Engineer: The target is a stress responsive alpha/beta barrel protein from Lachnospiraceae.

Target sequence: MVKHIVLWKFQEQLDPQQRKEAGEKMREILEPLKEVIPGVISLRIETDSLDGSNRDVMLFGEYESEEALNNYAVHPAHVEAGKYVRSVTCERACFDYQVREG

Starting nanobody, numbered sequentially along the chain: QGQLVESGGGLVQPGGSLRLSCADAGDNFSYYYMAWYRQAPGKERELVARIKSDGSTDYADFVKGRFTISRDNAKSTLYLQMNSLKPEDTAMYYCAREVVSDWPDIRRDYWGQGTRVTVSA

Backbone model:
């Protein structure tokens, strides 16, 4: 099992209402990809960051394997969703890791 | 399986031609960018050509129109047609499957074992 963590800021020109709308739309277009893309175990978008956070929105994903994560990344449905995400976000950070199973 | 198997290398005279093939045993071949790289002895591995999932192509400057990259998504196979070969093209040629994401960098998914091209003067 592989975990995929992505953090973004919203673009600076977005006001608070636009940020709320952007977070809601990111959830609407990204979370359903679990149902469309094989090998995705779970997808979750978090937008209600605490004041100490230095990022505004997070994606947390779980995938059957590294191959499944790569297939998700290149899948046409994910590529299409990424166009919107890039239009509202910046300063992307990503951390992917293999879950050790005992 | 997630394996790339190159073939078609060999010994050829200057001005000759070779066609390299790369079979991908992995799933979803059509979603990935595919590329050919080469490495001459004592040199770093360098990009030769890339073909994107939409079929568009990029070539290194040294290719100068001599090579053509193509893909057959139905057969999960990548090709490199190499014409007008020069001694400088002598190298091990590697097929690569590439993951392109929202990152500015392209990450290689996996590599083949390579096929040798020798252009003897």
């Amino acid at each position: 099992m592989v975990k995929h963590i992505v953090l973004w800021k919203f673009q600076e020109q977005l006001d608070p209402q636009q940020r709320k709308e952007a977070g809601e739309k990111m959830r609407e277009i990204l979370e359903p990809l679990k149902e469309v893309i094989p090998g995705v175990i779970s997808l979750r978008i978090e937008t209600d960051s605490l004041d100490g956070s230095n990022r505004d929105v997070m994606l947390f994903g779980e995938y059957e394997s590294e191959e499944a994560l790569n297939n998700y990344a290149v899948h046409p449905a994910h590529v299409e969703a990424g166009k919107y995400v890039r239009s509202v976000t910046c300063e992307r950070a990503c951390f992917d890791y293999q879950v050790r199973e005992g | 399986q997630g394996q790339l198997v190159e073939s078609g290398g060999g010994l050829v005279q200057p001005g000759g031609s070779l066609r390299l093939s790369c079979a991908d045993a992995g799933d979803n071949f059509s979603y990935y960018y595919m590329a050919w790289y080469r490495q001459a002895p004592g040199k770093e591995r360098e990009l030769v050509a890339r073909i994107k999932s939409d079929g568009s192509t990029d070539y290194a400057d040294f290719v100068k129109g001599r090579f053509t990259i193509s893909r057959d998504n139905a057969k999960s196979t990548l090709y490199l047609q190499m014409n007008s070969l020069k001694p400088e093209d002598t190298a091990m040629y590697y097929c690569a499957r590439e993951v392109v994401s929202d990152w500015p960098d392209i990450r290689r998914d996996y590599w083949g074992q390579g096929t040798r091209v020798t252009v003897s003067a």

Analyst: All structures and binding effects here are computed rather than measured.

Engineer: The first step edits the nanobody with D27K+V99M+W103Y. What happens?

Analyst: It is predicted to impair binding severely. In the starting design, CDR1 residue D27 sits near the like-charged target E67, while in CDR3, V99 rests against target N70 and W103 against target R92. Lysine might seem a good partner for E67, but the variant cannot be placed reliably on the target, and no single edit can be blamed. The starting design remains the current lead.

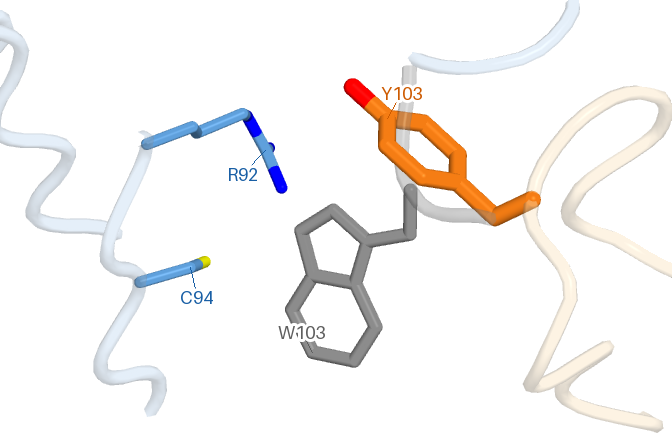
W103Y overlaid on the earlier pose, with the old side chain gray, the new one orange, and target R92 and C94 blue. Each close-up shows one of several predicted models, with close polar atoms joined by dashes; the text goes by what most predictions agree on, which may be fewer bonds.

Engineer: What about G26E+R97P+D102S?

Analyst: That is predicted to destabilize the complex, so it is dropped. Binder G26 has no stable contact, R97 only grazes target E67, and D102 lies against target R86 and R92, forming a salt bridge with R86. Serine gives up that charge and proline may distort the base of CDR3, but the new pose is too uncertain to tell.

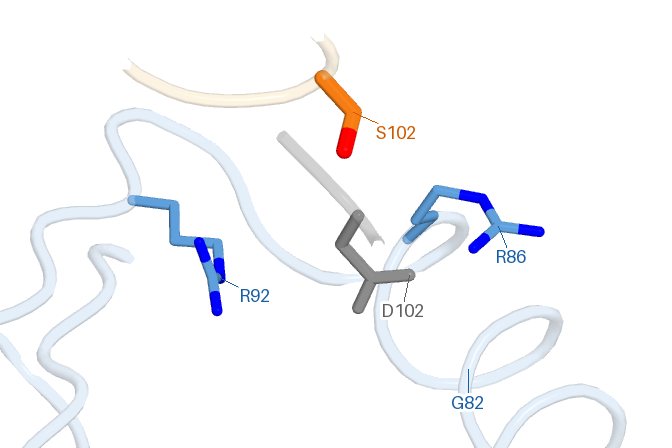
D102S overlaid on the earlier pose, beside target G82, R86 and R92.

Engineer: How does V99A+W103L+R107L fare?

Analyst: Binding is predicted to be greatly impaired, and the current lead stays. These edits shrink the side chains that meet target N70 and R92, and remove the group through which binder R107 hydrogen bonds to N70. No dependable pose emerges, perhaps because CDR3 loses several supports together.

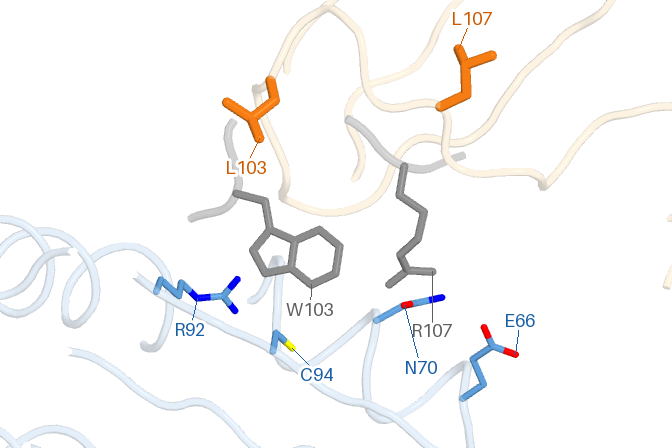
W103L and R107L overlaid on the earlier pose, near target E66, N70 and R92.

Engineer: And D102V+P104E+D109T, all in CDR3?

Analyst: This step is predicted to improve binding and becomes the current lead. V102 trades the salt bridge for contact with target G82 and a backbone hydrogen bond to target R86. A compact nonpolar side chain plausibly suits the space over a glycine. Binder positions 104 and 109 start without stable contacts; E104 now brushes R86, while T109 stays clear. Binder W103 also reaches target W8, although Y32 loses its contact with target N70 and its hydrogen bonds to target N71. The credit belongs to the set.

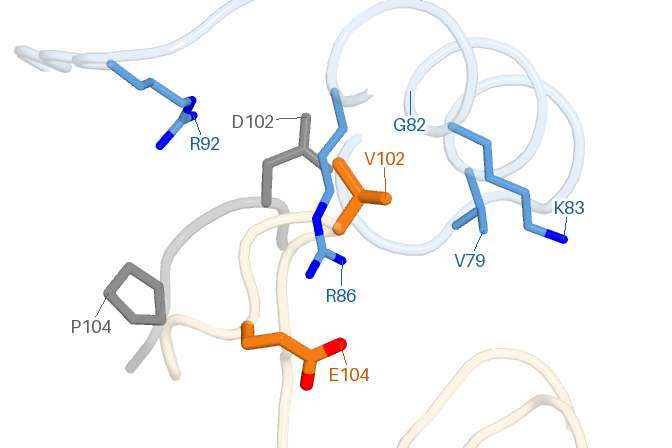
D102V and P104E beside target G82, K83, R86 and R92.

Engineer: From there, what does V102E+D105G+R107Y do?

Analyst: It is predicted to impair binding and is not kept. E102 restores a salt bridge to target R86 but leaves target G82. G105 loses the aspartate's salt bridge to target R92. Binder R107 lies against target L69, hydrogen bonds to N70 and pairs with D96, whereas tyrosine only skims that area. Gains elsewhere, including a salt bridge from binder E104 to R92, apparently do not compensate.

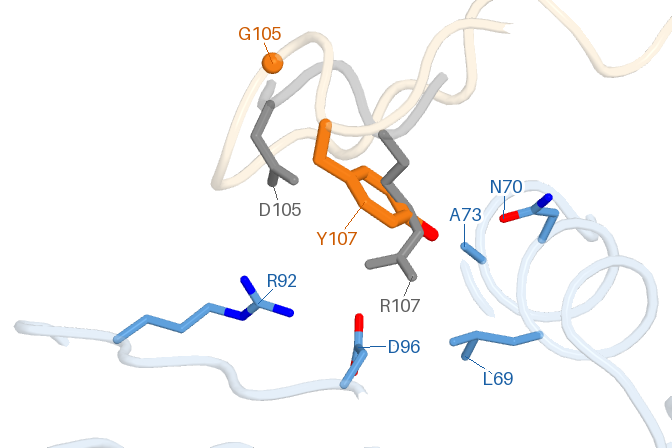
R107Y and D105G with target L69, N70, R92 and D96.

Engineer: What comes of Y31L+V100P+V102D?

Analyst: The combination is predicted to destabilize the complex, leaving the current lead in place. In CDR1, Y31 covers target V74, H75 and P76, but leucine misses H75. P100 settles against V74, which valine only grazes, and D102 keeps the backbone bond to target R86 but loses target G82. Binder W103 also leaves target V85. The lost packing may outweigh the return of binder Y32's hydrogen bonds to target N71.

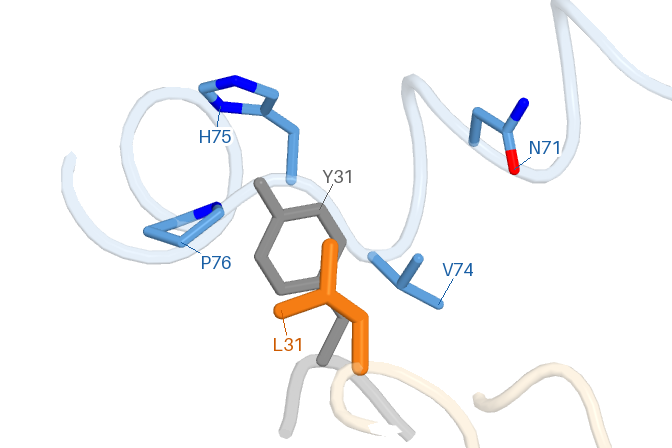
Y31L beside target N71, V74, H75 and P76.

Engineer: What about S101N alone?

Analyst: It is predicted to stabilize the complex and is carried forward. Serine has no lasting contact, while the longer asparagine hydrogen bonds to target H78 and the backbone of target A73. The pose also shifts: CDR1 gains contacts with target E67, N70 and N71, while binder V102 leaves target G82 and W103 leaves target W8 and V85. The gain belongs to this edit, though it could come from the amide's bonds or from the shift.

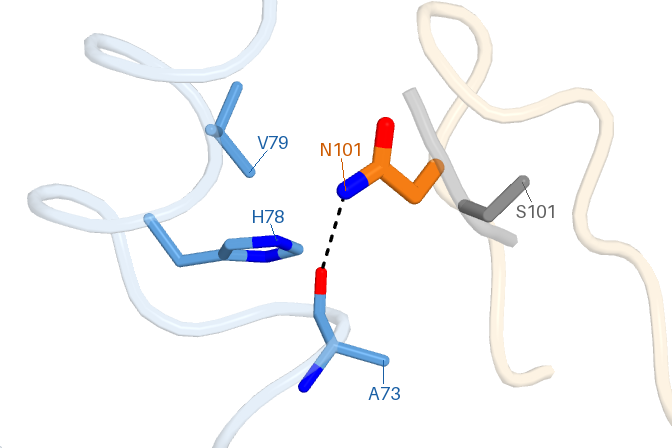
S101N with target A73, H78 and V79.

Engineer: How does D27G+V99W+E104R compare?

Analyst: A large impairment of binding is predicted, so it is discarded. In the current lead, D27's backbone bonds to target E67, V99 meets target N70, and E104 has a hydrogen bond to target H78 and a salt bridge to target R92. Arginine could repel R92 and tryptophan could crowd N70, but there is no trustworthy pose to check either idea.

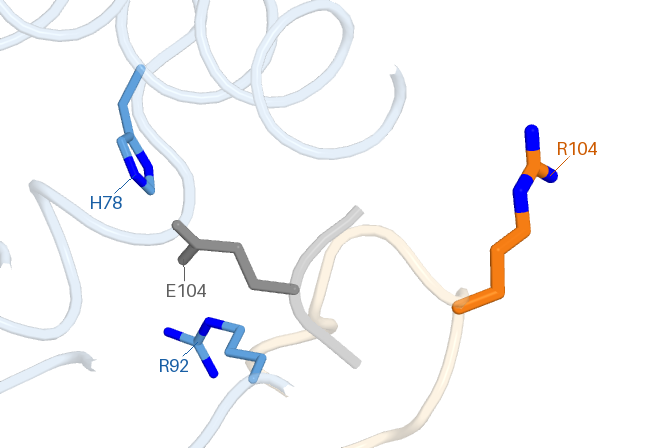
E104R overlaid on the earlier pose, near target H78 and R92.

Engineer: And G26R+N28S+Y32S, in CDR1?

Analyst: These are predicted to destabilize the complex greatly and are dropped. R26 makes a salt bridge with target E67, which glycine hardly reaches. However, S28 loses the contact with target N71, and S32 loses both the tyrosine's packing across target N70, N71 and V74 and its hydrogen bonds to N71. The serines are probably too short to reach this helix.

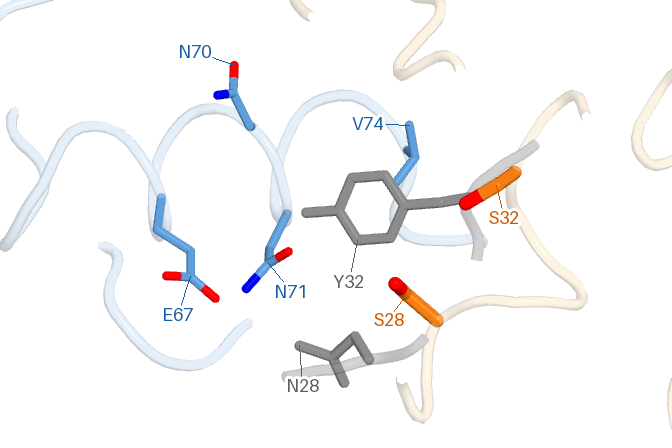
Y32S and N28S beside target E67, N70, N71 and V74.

Engineer: What is the effect of D105G+R107Y+R108N?

Analyst: Binding is predicted to improve, making this the current lead. G105 gives up a salt bridge to target R86, and N108 exchanges a hydrogen bond to target N70 for a faint touch on target E66. Y107 grazes target N70 and A73, where R107 has no stable contact in the preceding pose. The benefit may be indirect: binder V102 regains target G82 and W103 gains target V85 and R92, although N101 loses its hydrogen bonds. Glycine may let the loop resettle, but D105G+R107Y also appears in the unfavorable step with V102E, so context seems to matter.

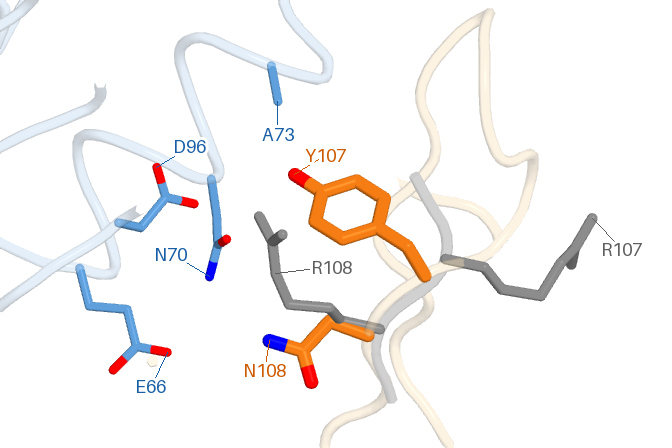
R108N and R107Y with target E66, N70, A73 and D96.

Engineer: What does N101P do by itself?

Analyst: It is predicted to impair binding sharply, so N101 stays. That asparagine now only brushes target R92, and its contacts do not explain so large an effect. The variant has no reliable pose, possibly because proline restricts the backbone and removes its amide hydrogen, altering the shape of CDR3.

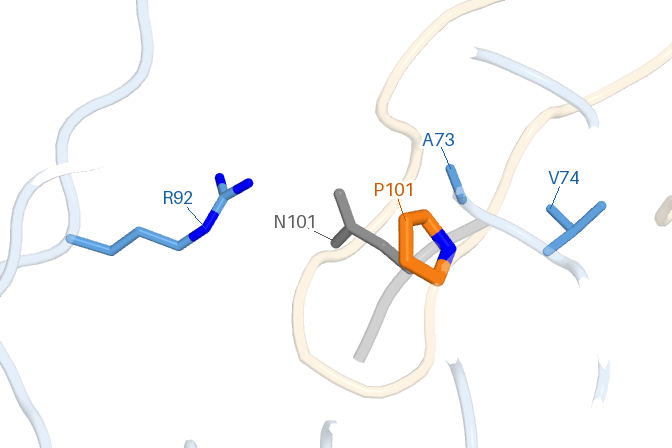
N101P near target A73, V74 and R92.

Engineer: How about D27E+Y31G+Y32L?

Analyst: Strong destabilization of the complex is predicted, and the current lead holds. E27 keeps a negative charge at a position near target E67. Glycine removes the ring covering target V74, H75 and P76, and leucine lacks the hydroxyl that Y32 can offer target N71. The pose is unresolved, but losing both tyrosines is a likely cause.

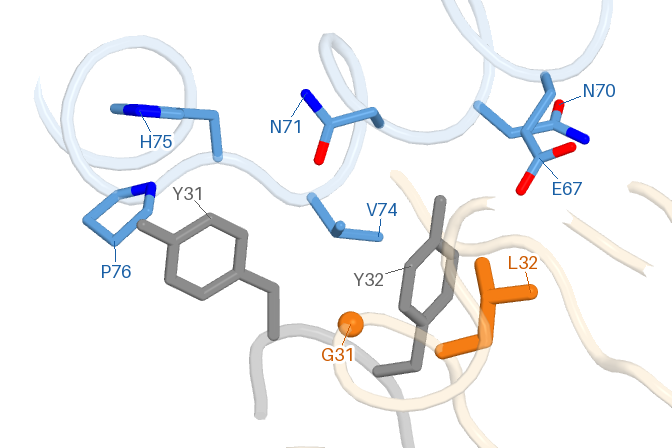
Y32L and Y31G beside target N70, N71, V74, H75 and P76.

Engineer: And S53T+V100D+N101D?

Analyst: That set is predicted to impair binding heavily and is rejected. Binder S53, in CDR2, has no stable contact, V100 lightly touches target A73 and V74, and N101 skims target R92. Such slight contacts explain little, and the variant's placement is uncertain. Adjacent aspartates might repel each other or be costly to shield from water.

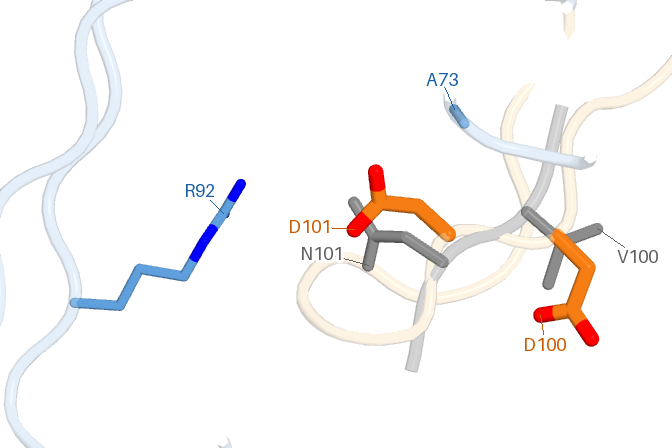
V100D and N101D near target A73 and R92.

Engineer: What happens with D27S+Y31F+V100L?

Analyst: It is predicted to destabilize the complex substantially, so none of it is kept. S27 removes the like-charge pairing with target E67 and hydrogen bonds to both E67 and target N71. F31 covers target V74, H75 and P76 as tyrosine does, and L100 still grazes V74. The contacts look acceptable and do not account for the result.

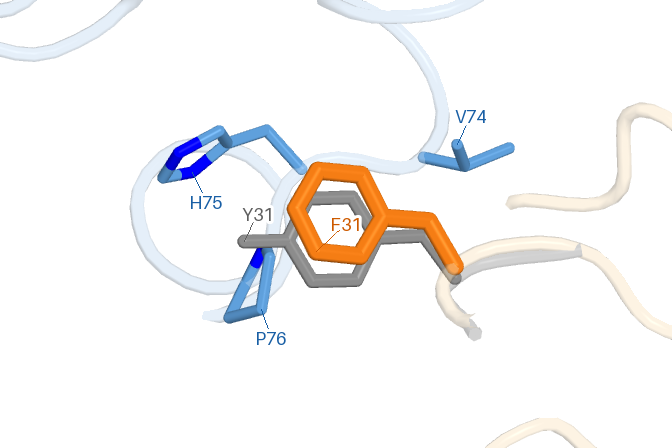
Y31F with target V74, H75 and P76.

Engineer: Where does N28P+Y31E+E104Q leave things?

Analyst: Binding is predicted to be severely impaired, and the current lead is unchanged. Proline replaces the asparagine resting on target N71, glutamate puts a charge where a ring covers target V74 through P76, and glutamine cannot keep the salt bridge to target R92. Any of these could contribute, and no credible pose separates them.

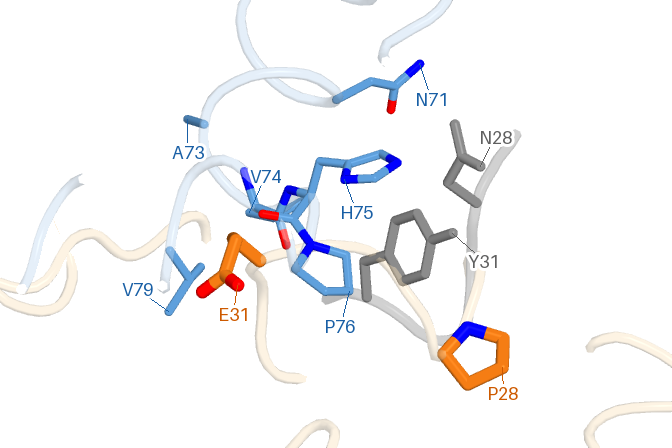
Y31E and N28P overlaid on the earlier pose, near target N71, V74, H75 and P76.

Engineer: What about Y31L+V100P+Y107R?

Analyst: This step is predicted to destabilize the complex greatly and is set aside. R107 replaces the tyrosine's light contacts with a salt bridge to target D96, and P100 sits against target V74, but L31 again misses target H75. Both steps containing Y31L+V100P are unfavorable, which casts suspicion on the pair without distinguishing the lost ring from the stiffer loop.

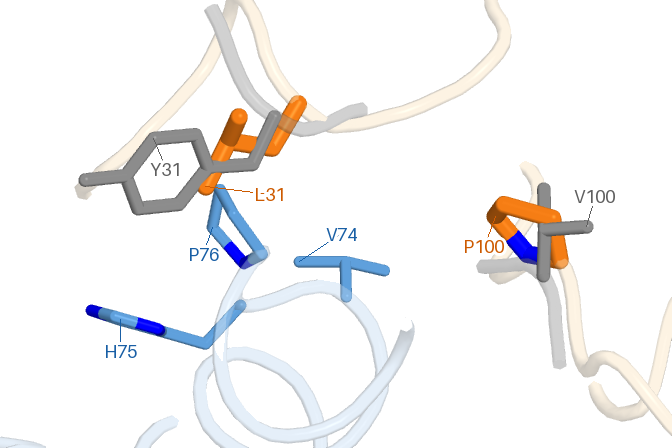
Y31L and V100P beside target V74, H75 and P76.

Engineer: How does Y31A+V102F+E104D turn out?

Analyst: A large loss of complex stability is predicted, so it is dropped. Alanine removes the ring over target V74 through P76, phenylalanine adds bulk where valine fits against target G82 and R86, and aspartate shortens the reach toward target R92. With no reliable pose, these remain possible causes.

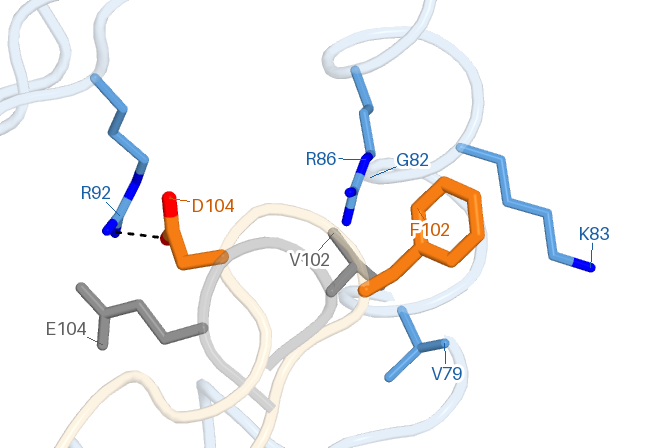
V102F and E104D with target V79, G82, R86 and R92.

Engineer: And V100I+N101D+V102W?

Analyst: It is predicted to impair binding strongly, and the current lead stands. Binder V100 and N101 make only glancing contacts, while V102 sits directly on the target helix at G82 and R86. The variant cannot be positioned with confidence, but tryptophan, like phenylalanine, may be too large there.

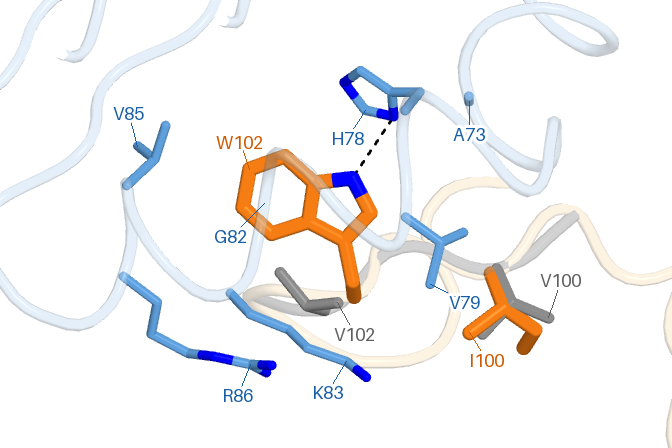
V102W and V100I near target A73, V79, G82 and R86.

Engineer: What does D58E+N101S+V102D give?

Analyst: The complex is predicted to be greatly destabilized, so these edits are not adopted. Binder D58, in CDR2, has no lasting target contact. The other edits restore starting residues, undoing the favorable S101N and placing a charge where valine meets target G82 and R86. Those reversals are plausible causes, though the new pose is uncertain.

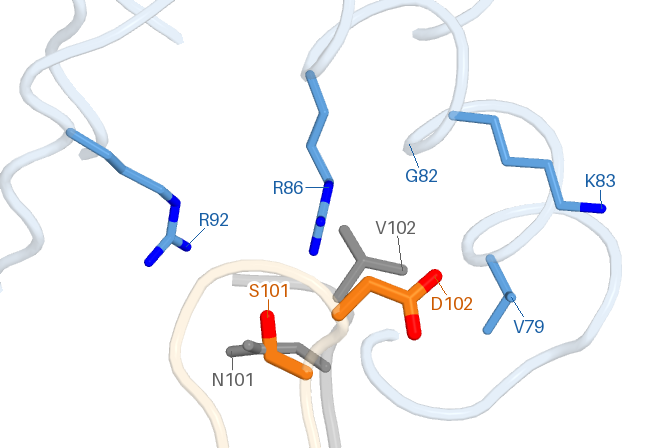
V102D and N101S beside target V79, G82, R86 and R92.

Engineer: Which design is best overall?

Analyst: The one combining D102V+P104E+D109T, S101N and D105G+R107Y+R108N, all in CDR3. Together they are predicted to improve binding greatly over the start, with a confidently modelled interface.

Its sequence: QGQLVESGGGLVQPGGSLRLSCADAGDNFSYYYMAWYRQAPGKERELVARIKSDGSTDYADFVKGRFTISRDNAKSTLYLQMNSLKPEDTAMYYCAREVVNVWEGIYNTYWGQGTRVTVSA

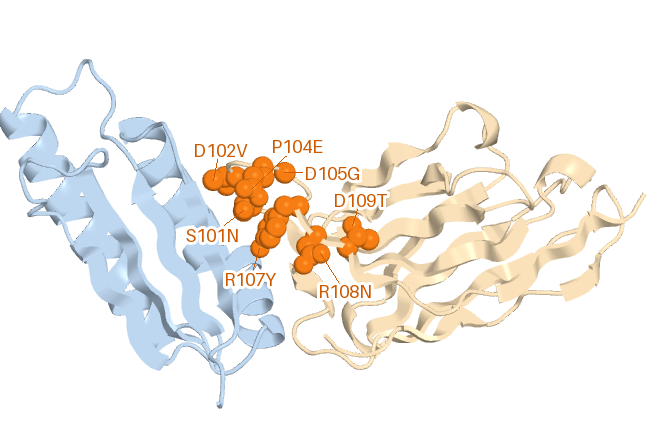
The whole final complex, with the target pale blue, the binder pale orange and side chains that differ from the start as orange spheres.

Engineer: So what does this target want from a binder?

Analyst: The predictions favor tyrosines in CDR1, with Y31 over target V74, H75 and P76, and Y32 against target N70 and V74 while hydrogen bonding to N71. Around them, binder N28 meets target N71, V99 meets N70, Y110 hydrogen bonds to target E66 and N70, and the backbones of binder Q1 and D27 bond to target E67.

In CDR3, they favor a compact nonpolar V102 against target G82 and R86, a broad aromatic W103 across target G82, V85, R86 and R92, and an acidic E104 paired with R92. Asparagine at binder position 101 is the only preference isolated by single edits; the others are inferred from combinations.

They disfavor proline at 101 and combinations that replace either CDR1 tyrosine, put an acid or a large ring at 102, shrink W103 or remove E104's negative charge. A new salt bridge is no assurance of better predicted binding, since several variants gain one while losing packing and fare worse.